Target, a PEBP family protein: MTIQLESPAFKEGEPIPPRYSCEDVNISPPLNWGESEIKIPEDGSLAIIVDDPDAPRGTWVHWVIFNLPPQTASLPEMIMPREELENGALQGTNSWGTIGYRGPCPSKGTHRYFFKIYALDTKLDLLAGITSQELLKAMEGHIIDEGQLQGIYIRK

Starting design, a 93-residue minibinder: GLSPEEERAEEVKRELRAVLRELKAAAAKFSTEELRAYFARKGMTEAQFGFFLDYLTITPAEFERYLAQMGLKYLEFVYERLKRYLKEVLKMR

This is the structural model for those sequences.
Amino acid sequence: MTIQLESPAFKEGEPIPPRYSCEDVNISPPLNWGESEIKIPEDGSLAIIVDDPDAPRGTWVHWVIFNLPPQTASLPEMIMPREELENGALQGTNSWGTIGYRGPCPSKGTHRYFFKIYALDTKLDLLAGITSQELLKAMEGHIIDEGQLQGIYIRK
Amino acid sequence: GLSPEEERAEEVKRELRAVLRELKAAAAKFSTEELRAYFARKGMTEAQFGFFLDYLTITPAEFERYLAQMGLKYLEFVYERLKRYLKEVLKMR
């Protein structure tokens, strides 16, 4: 089973609007995924990692957010770059060394951006500010469903 | 000396600090449930309301770190949004 991760702002494989990039306001895009076909336990959670595997020095991480409540079905645009959100979710450190989302900013060419969502059978006992690598390691053995949305960004 | 764009950003940050302080003060007159009900009637989703609450609860130190990382277009967008929130809260009676 796969979580159907979508955005009202762009379709699978299509360009991410400049609004969500370094060329404009650079806010997080809105995301929708609805209910998973696999029920997430009440003490479960959701996590999202956004990364660019096409970056010159290897995968570049744009967003780490975890411990989203299991009933969460969407995120509005412009999630505040705060370590702990009012819904209890925590944010990690992106590859710029800051908390929260930073959008596409490729030096040139077309890059792919993968918005990856994970449904977990537990909340994670981790601090805000962790890296995607630390989050992936902590999720091992806890992932019960997942999904992905790919966008692209072209900078000339 | 600061560039004109840097000067504008510092002006917007000052305005952001002021409007956030005003918004927190205005919102403090109502319970969370009163705010939730009001904004739900205005079409705000539960997720969007959570985002609104983040502005009400962010500490000054957190807000300064947030402002320090943002470019001018981001700062201007947030300022306009906070002004709209303040305007709506001031209508509540």

The site lay in target loops, comprising R19, E23 to I27, S74, P76 to E86, T98 and I99, and mixed nonpolar side chains with charged ones. The binder faced it with helices 3, 4 and 5 and their connecting loops. All structures and outcomes below were computed, and none was checked by experiment. Each round made one substitution in the template, meaning the best binder design up to that point.

Round 1 changed M to F at position 70, which, per the model, probably impaired recognition of the target severely. In the loop between helices 4 and 5, both side chains lay against target P81, but binder K73 lost its contact with target V25. A rigid ring may have fitted poorly where a flexible methionine could adapt. The starting design remained the template.

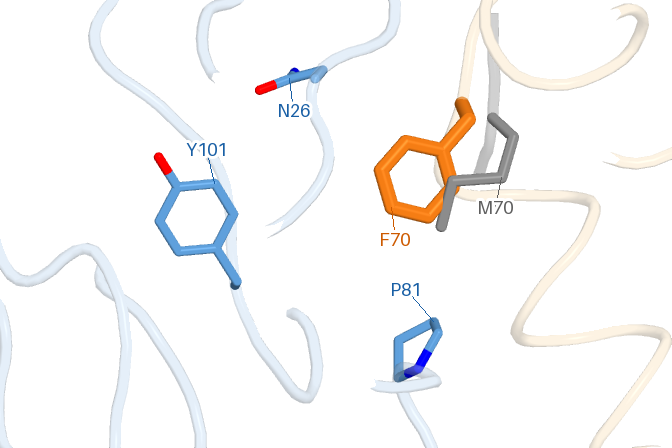
M to F at binder position 70, with the old side chain in gray, the new one in orange and target N26, P81 and Y101 in blue. Each close-up shows one of several predicted models, with close polar atoms joined by dashes; the description keeps to bonds found in a majority of the models.

In round 2, the mutant with L to K at position 53 was expected to bind about as well as the template. The lysine, on helix 3, kept the leucine's packing against target E86 and added a salt bridge to it. Such pairs often gain little, because both charges were already well solvated by water. The substitution was not retained.

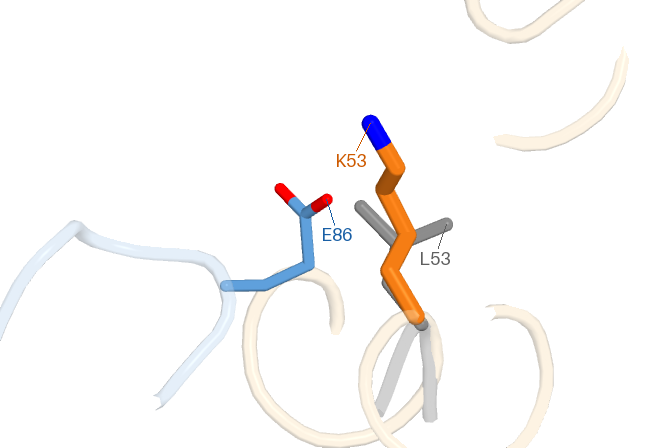
L to K at binder position 53, with target E86.

With T to D introduced at position 57 in round 3, predicted affinity fell. The threonine, on helix 3, had hydrogen-bonded to target R82 and E86. Aspartate replaced these bonds with a salt bridge to R82 but brought a negative charge close to E86. Repulsion and the lost hydrogen bonds probably outweighed the new pairing, and T57 was kept.

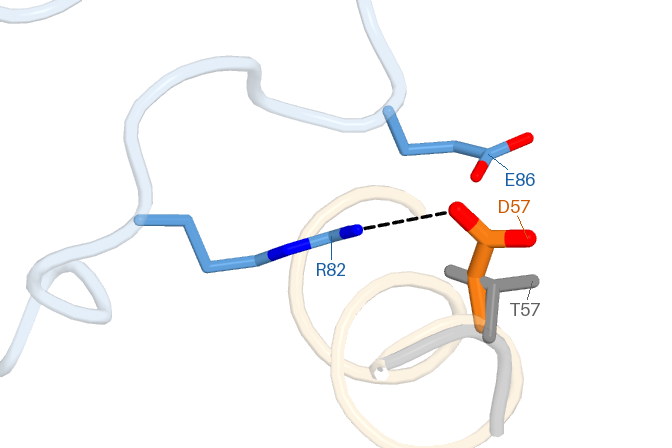
T to D at binder position 57, with target R82 and E86.

In round 4, changing F to I at position 51 increased the binder's computed affinity. Packing at this helix 3 position moved from target I79 to P76, while binder R81 lost its salt bridge to target E77. The smaller, branched side chain may have fitted the loop better, although the contacts alone did not explain the gain. This variant became the template.

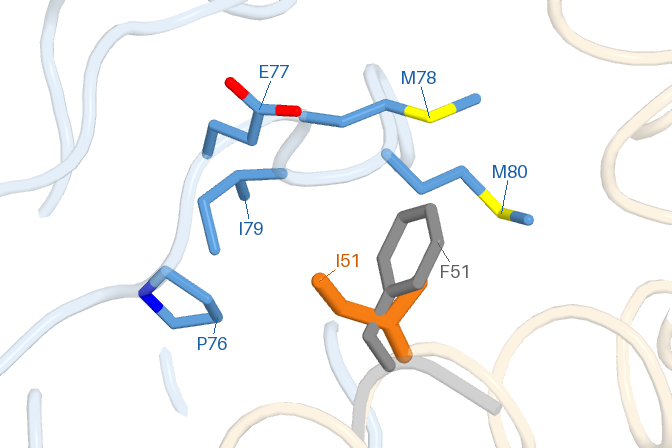
F to I at binder position 51, with target P76 through M80.

Round 5, A to S at position 47, yielded a binder predicted to grip the target about as firmly as the template did. Either small residue on helix 3 touched target P76, and the added hydroxyl found no hydrogen-bond partner on the target. Alanine stayed.

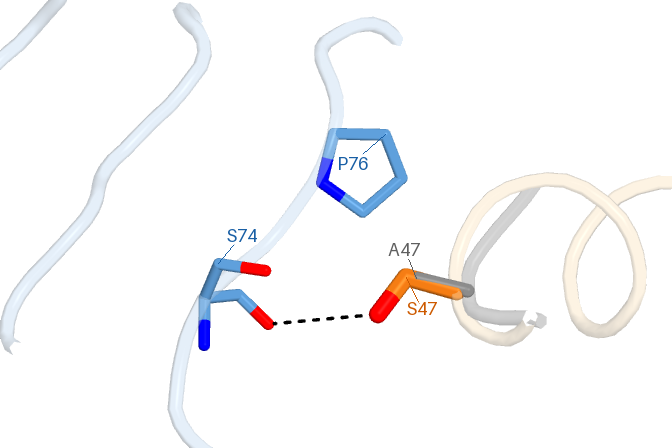
A to S at binder position 47, with target S74 and P76.

When the binder carried I to K at position 51, in round 6, its modelled affinity fell sharply. Lysine still reached target P76 and hydrogen-bonded to the backbone of target E77, but packing was lost between binder Q48 and target P76 and between binder E62 and target R82. The new bond probably could not repay the cost of placing a charge against a largely nonpolar patch. The template kept I51.

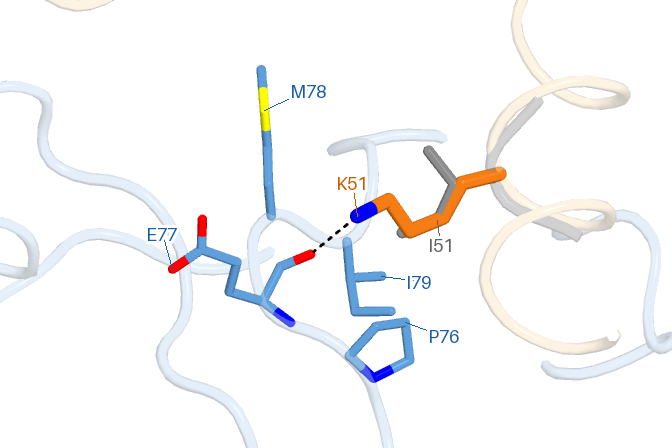
I to K at binder position 51, with target P76 through I79.

Round 7 changed Y to I at position 74, which, according to the model, probably weakened recognition greatly. In the template, this helix 5 tyrosine rested on target I27. Isoleucine touched both I27 and target M78, yet binder M70 came away from target P81. The branched side chain may have filled the space differently from the ring and unsettled the packing nearby. It was not carried forward.

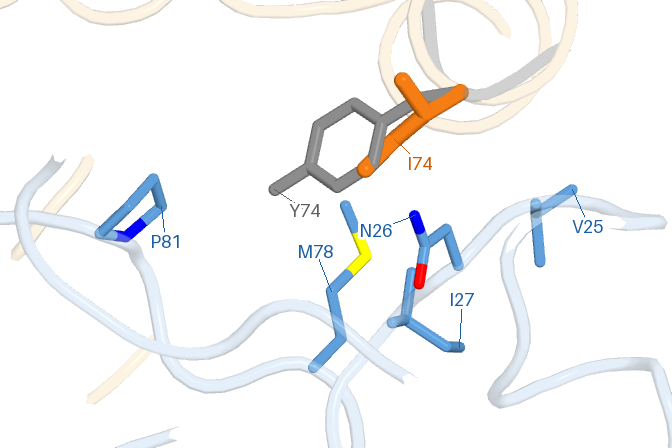
Y to I at binder position 74, with target V25, N26, I27, M78 and P81.

The round 8 mutant, Y to V at position 74, was expected to bind far less avidly than the template. Valine contacted target V25 instead of I27. Binder K73 traded a hydrogen bond to the backbone of target E23 for a salt bridge with target D24, and binder R81 gained hydrogen bonds to the target backbone. However, binder Q69 and M70 lost their contacts with target T98 and P81, respectively. Together with round 7, this suggested that a smaller aliphatic residue could not stand in for the tyrosine, which was retained.

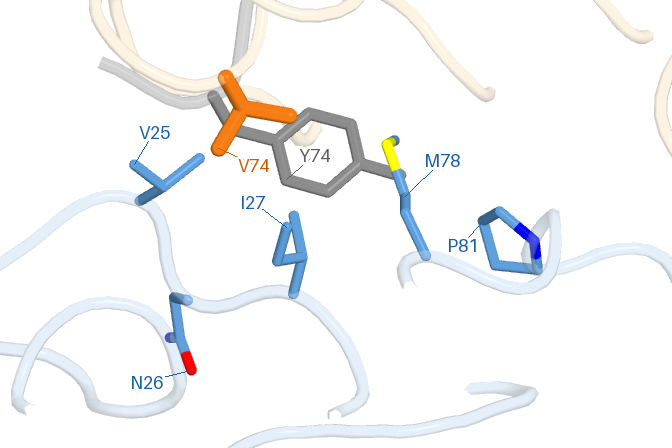
Y to V at binder position 74, with target V25, N26, I27, M78 and P81.

With I to Y introduced at position 58 in round 9, computed affinity dropped. From the loop after helix 3, tyrosine kept the contact with target M80 and extended to target R82. Meanwhile, binder D54 lost its packing on target L85 and its hydrogen bond to the backbone of target E86, and binder Q48 left target P76. The added bulk may have shifted helix 3. The template was unchanged.

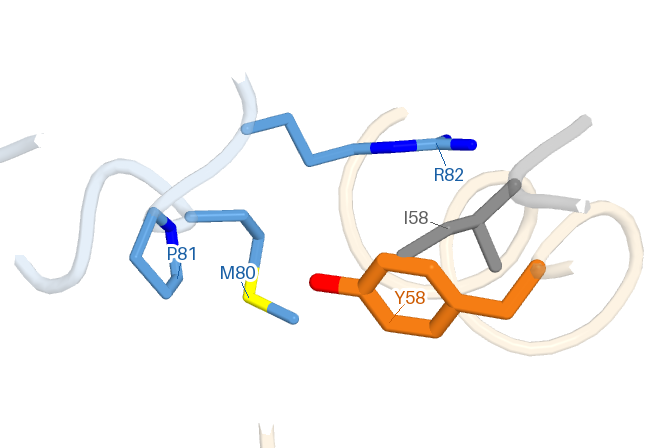
I to Y at binder position 58, with target M80, P81 and R82.

In round 10, changing I to V at position 58 raised the binder's predicted affinity. Valine lay against target M80 as isoleucine had, and the only new feature was the approach of binder R81 to the like-charged target R19. These contacts did not account for the improvement, although the result with tyrosine also fitted the idea that space here was limited. V58 joined I51 in the template.

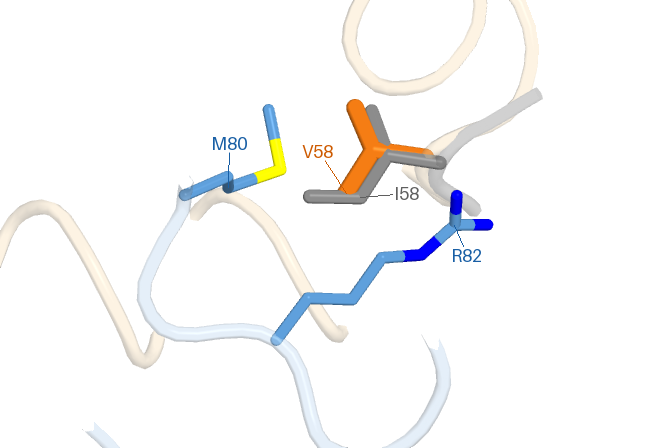
I to V at binder position 58, with target M80 and R82.

Round 11, L to Q at position 53, gave a binder modelled to hold the target about as firmly as the template did. Glutamine packed against target E86 just as leucine had. Since lysine had also made little difference, the position appeared tolerant of nonpolar, polar and positively charged side chains. L53 was left in place.

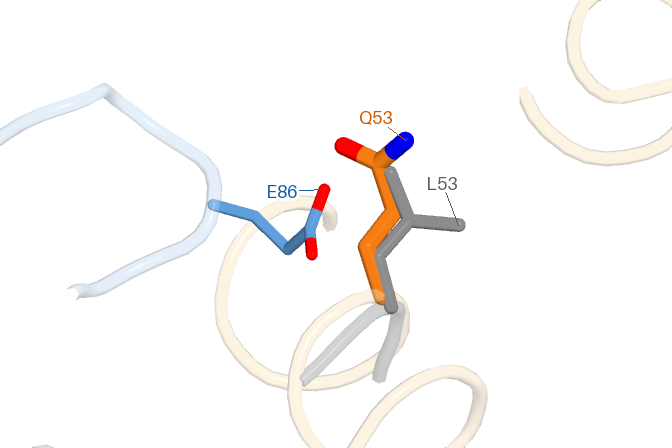
L to Q at binder position 53, with target E86.

When the binder carried D to L at position 54, in round 12, its predicted affinity fell steeply. The aspartate on helix 3 had formed a salt bridge with target R82, hydrogen-bonded to the backbone of target E86 and packed against target M80, L85 and E86. The leucine variant could not be placed reliably on the target, so its contacts were unknown. Leucine's side chain can make neither polar interaction, which suggested that these mattered despite the nearby negative charge of E86. D54 was kept.

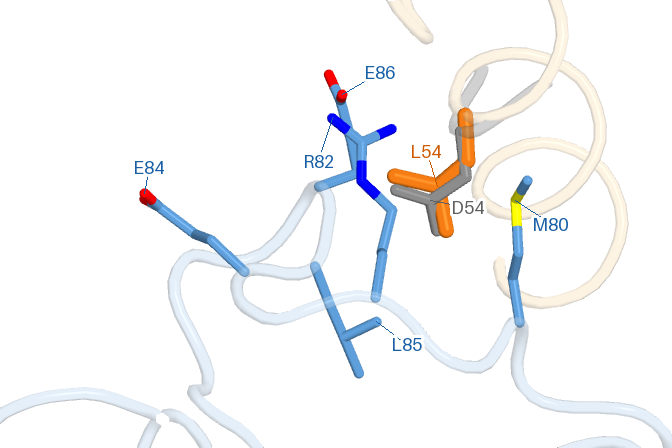
D to L at binder position 54, with target M80, R82, E84, L85 and E86.

Round 13 changed Y to L at position 55, which, per the model, probably impaired recognition. The helix 3 tyrosine had spanned target M78 and M80, whereas leucine reached only M80, and binder R81 also lost touch with M78. Methionines pack well against aromatic rings, and the smaller side chain probably covered too little of this pair. Tyrosine remained in the template.

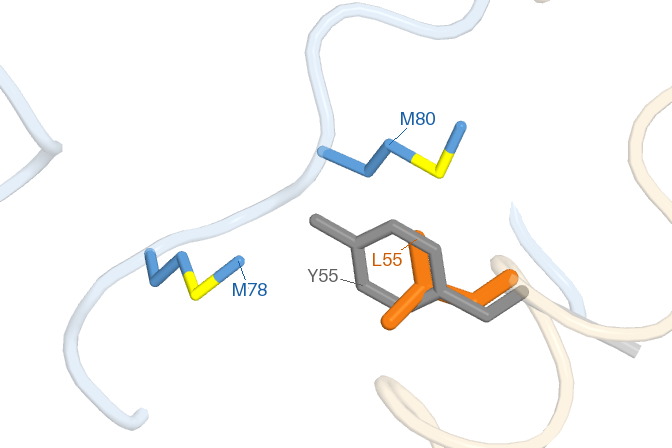
Y to L at binder position 55, with target M78 and M80.

The round 14 mutant, Q to E at position 48, was expected to bind much as the template did. These similarly shaped residues on helix 3 both lay against target P76, and the new charge formed no salt bridge with the target. The substitution was not adopted.

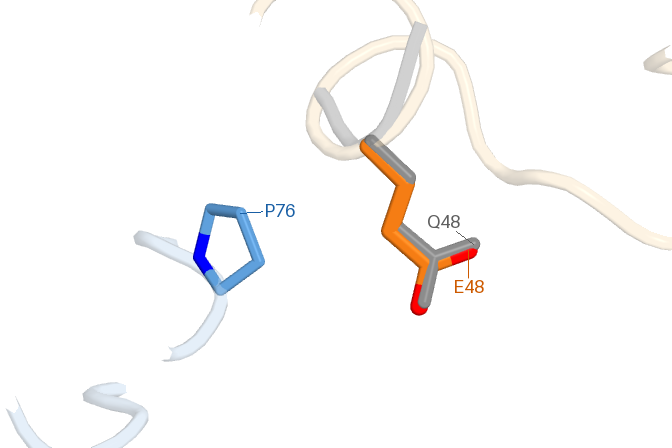
Q to E at binder position 48, with target P76.

With Y to A introduced at position 66 in round 15, modelled affinity rose. The helix 4 tyrosine had touched target M80 and P81, and alanine kept only P81. Binder D54 also lost contact with M80, but binder F63 now packed on that methionine, binder V58 reached target R82, and binder Q69 hydrogen-bonded to the backbone of target I99. Removing the ring may have let helix 4 settle closer to the target. A66 was carried into the template.

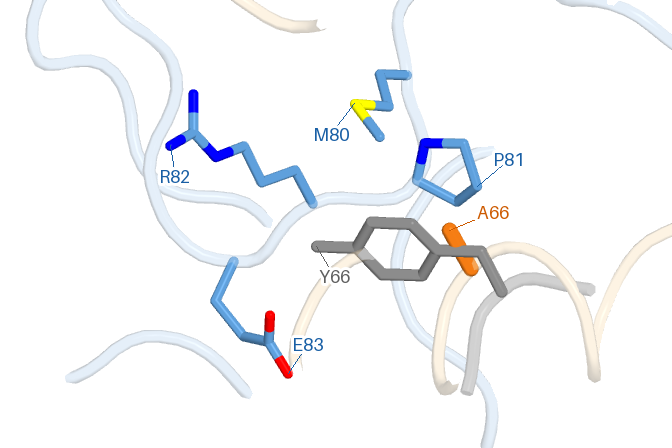
Y to A at binder position 66, with target M80 through E83.

In round 16, changing A to Q at position 47 did not appreciably alter predicted affinity. Glutamine touched target P76, as alanine and serine had, and its extra length brought no new interaction. The template kept A47.

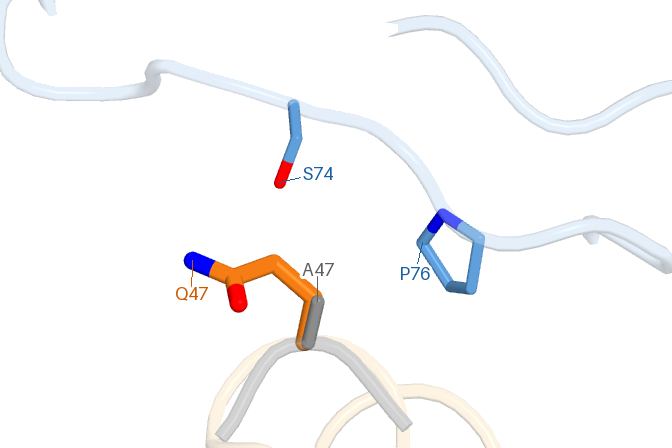
A to Q at binder position 47, with target S74 and P76.

The best design overall was that of round 15, which combined F to I at position 51, I to V at position 58 and Y to A at position 66. It was predicted to bind far better than the starting design, and its interface was modelled with confidence.

Final design: GLSPEEERAEEVKRELRAVLRELKAAAAKFSTEELRAYFARKGMTEAQFGIFLDYLTVTPAEFERALAQMGLKYLEFVYERLKRYLKEVLKMR

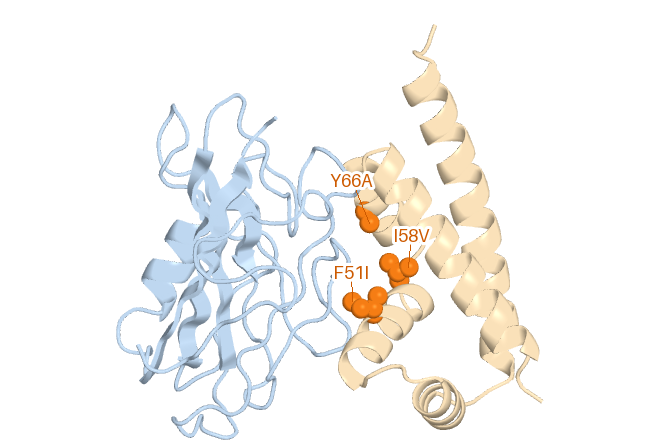
The whole final complex, with the target in pale blue, the binder in pale orange and the side chains that differ from the start as orange spheres.

Taken together, the predictions favored a binder that covered the nonpolar residues of the target's P76 to P81 stretch with side chains of closely matched size. On the binder, this meant isoleucine at 51, tyrosine at 55 across target M78 and M80, a compact valine at 58, and alanine at 66 and a flexible methionine at 70 against target P81. Tyrosine was also preferred at binder position 74, where it lay on target V25 to I27 in the final model. Binder F63, F77 and V78 added nonpolar contacts but were never varied. At the charged part of the site, the predictions favored aspartate at binder position 54 and a neutral, hydrogen-bonding threonine at 57, each engaging target R82 and E86. Binder positions 47, 48 and 53 tolerated every substitution tried.

The predictions disfavored aromatic bulk at binder positions 51, 58, 66 and 70, and smaller aliphatic replacements for the tyrosines at 55 and 74. They also argued against lysine at 51, leucine at 54 and a negative charge at 57. An added salt bridge or hydrogen bond did not by itself improve predicted binding, which appeared to depend more on how well each side chain fitted its place against the target.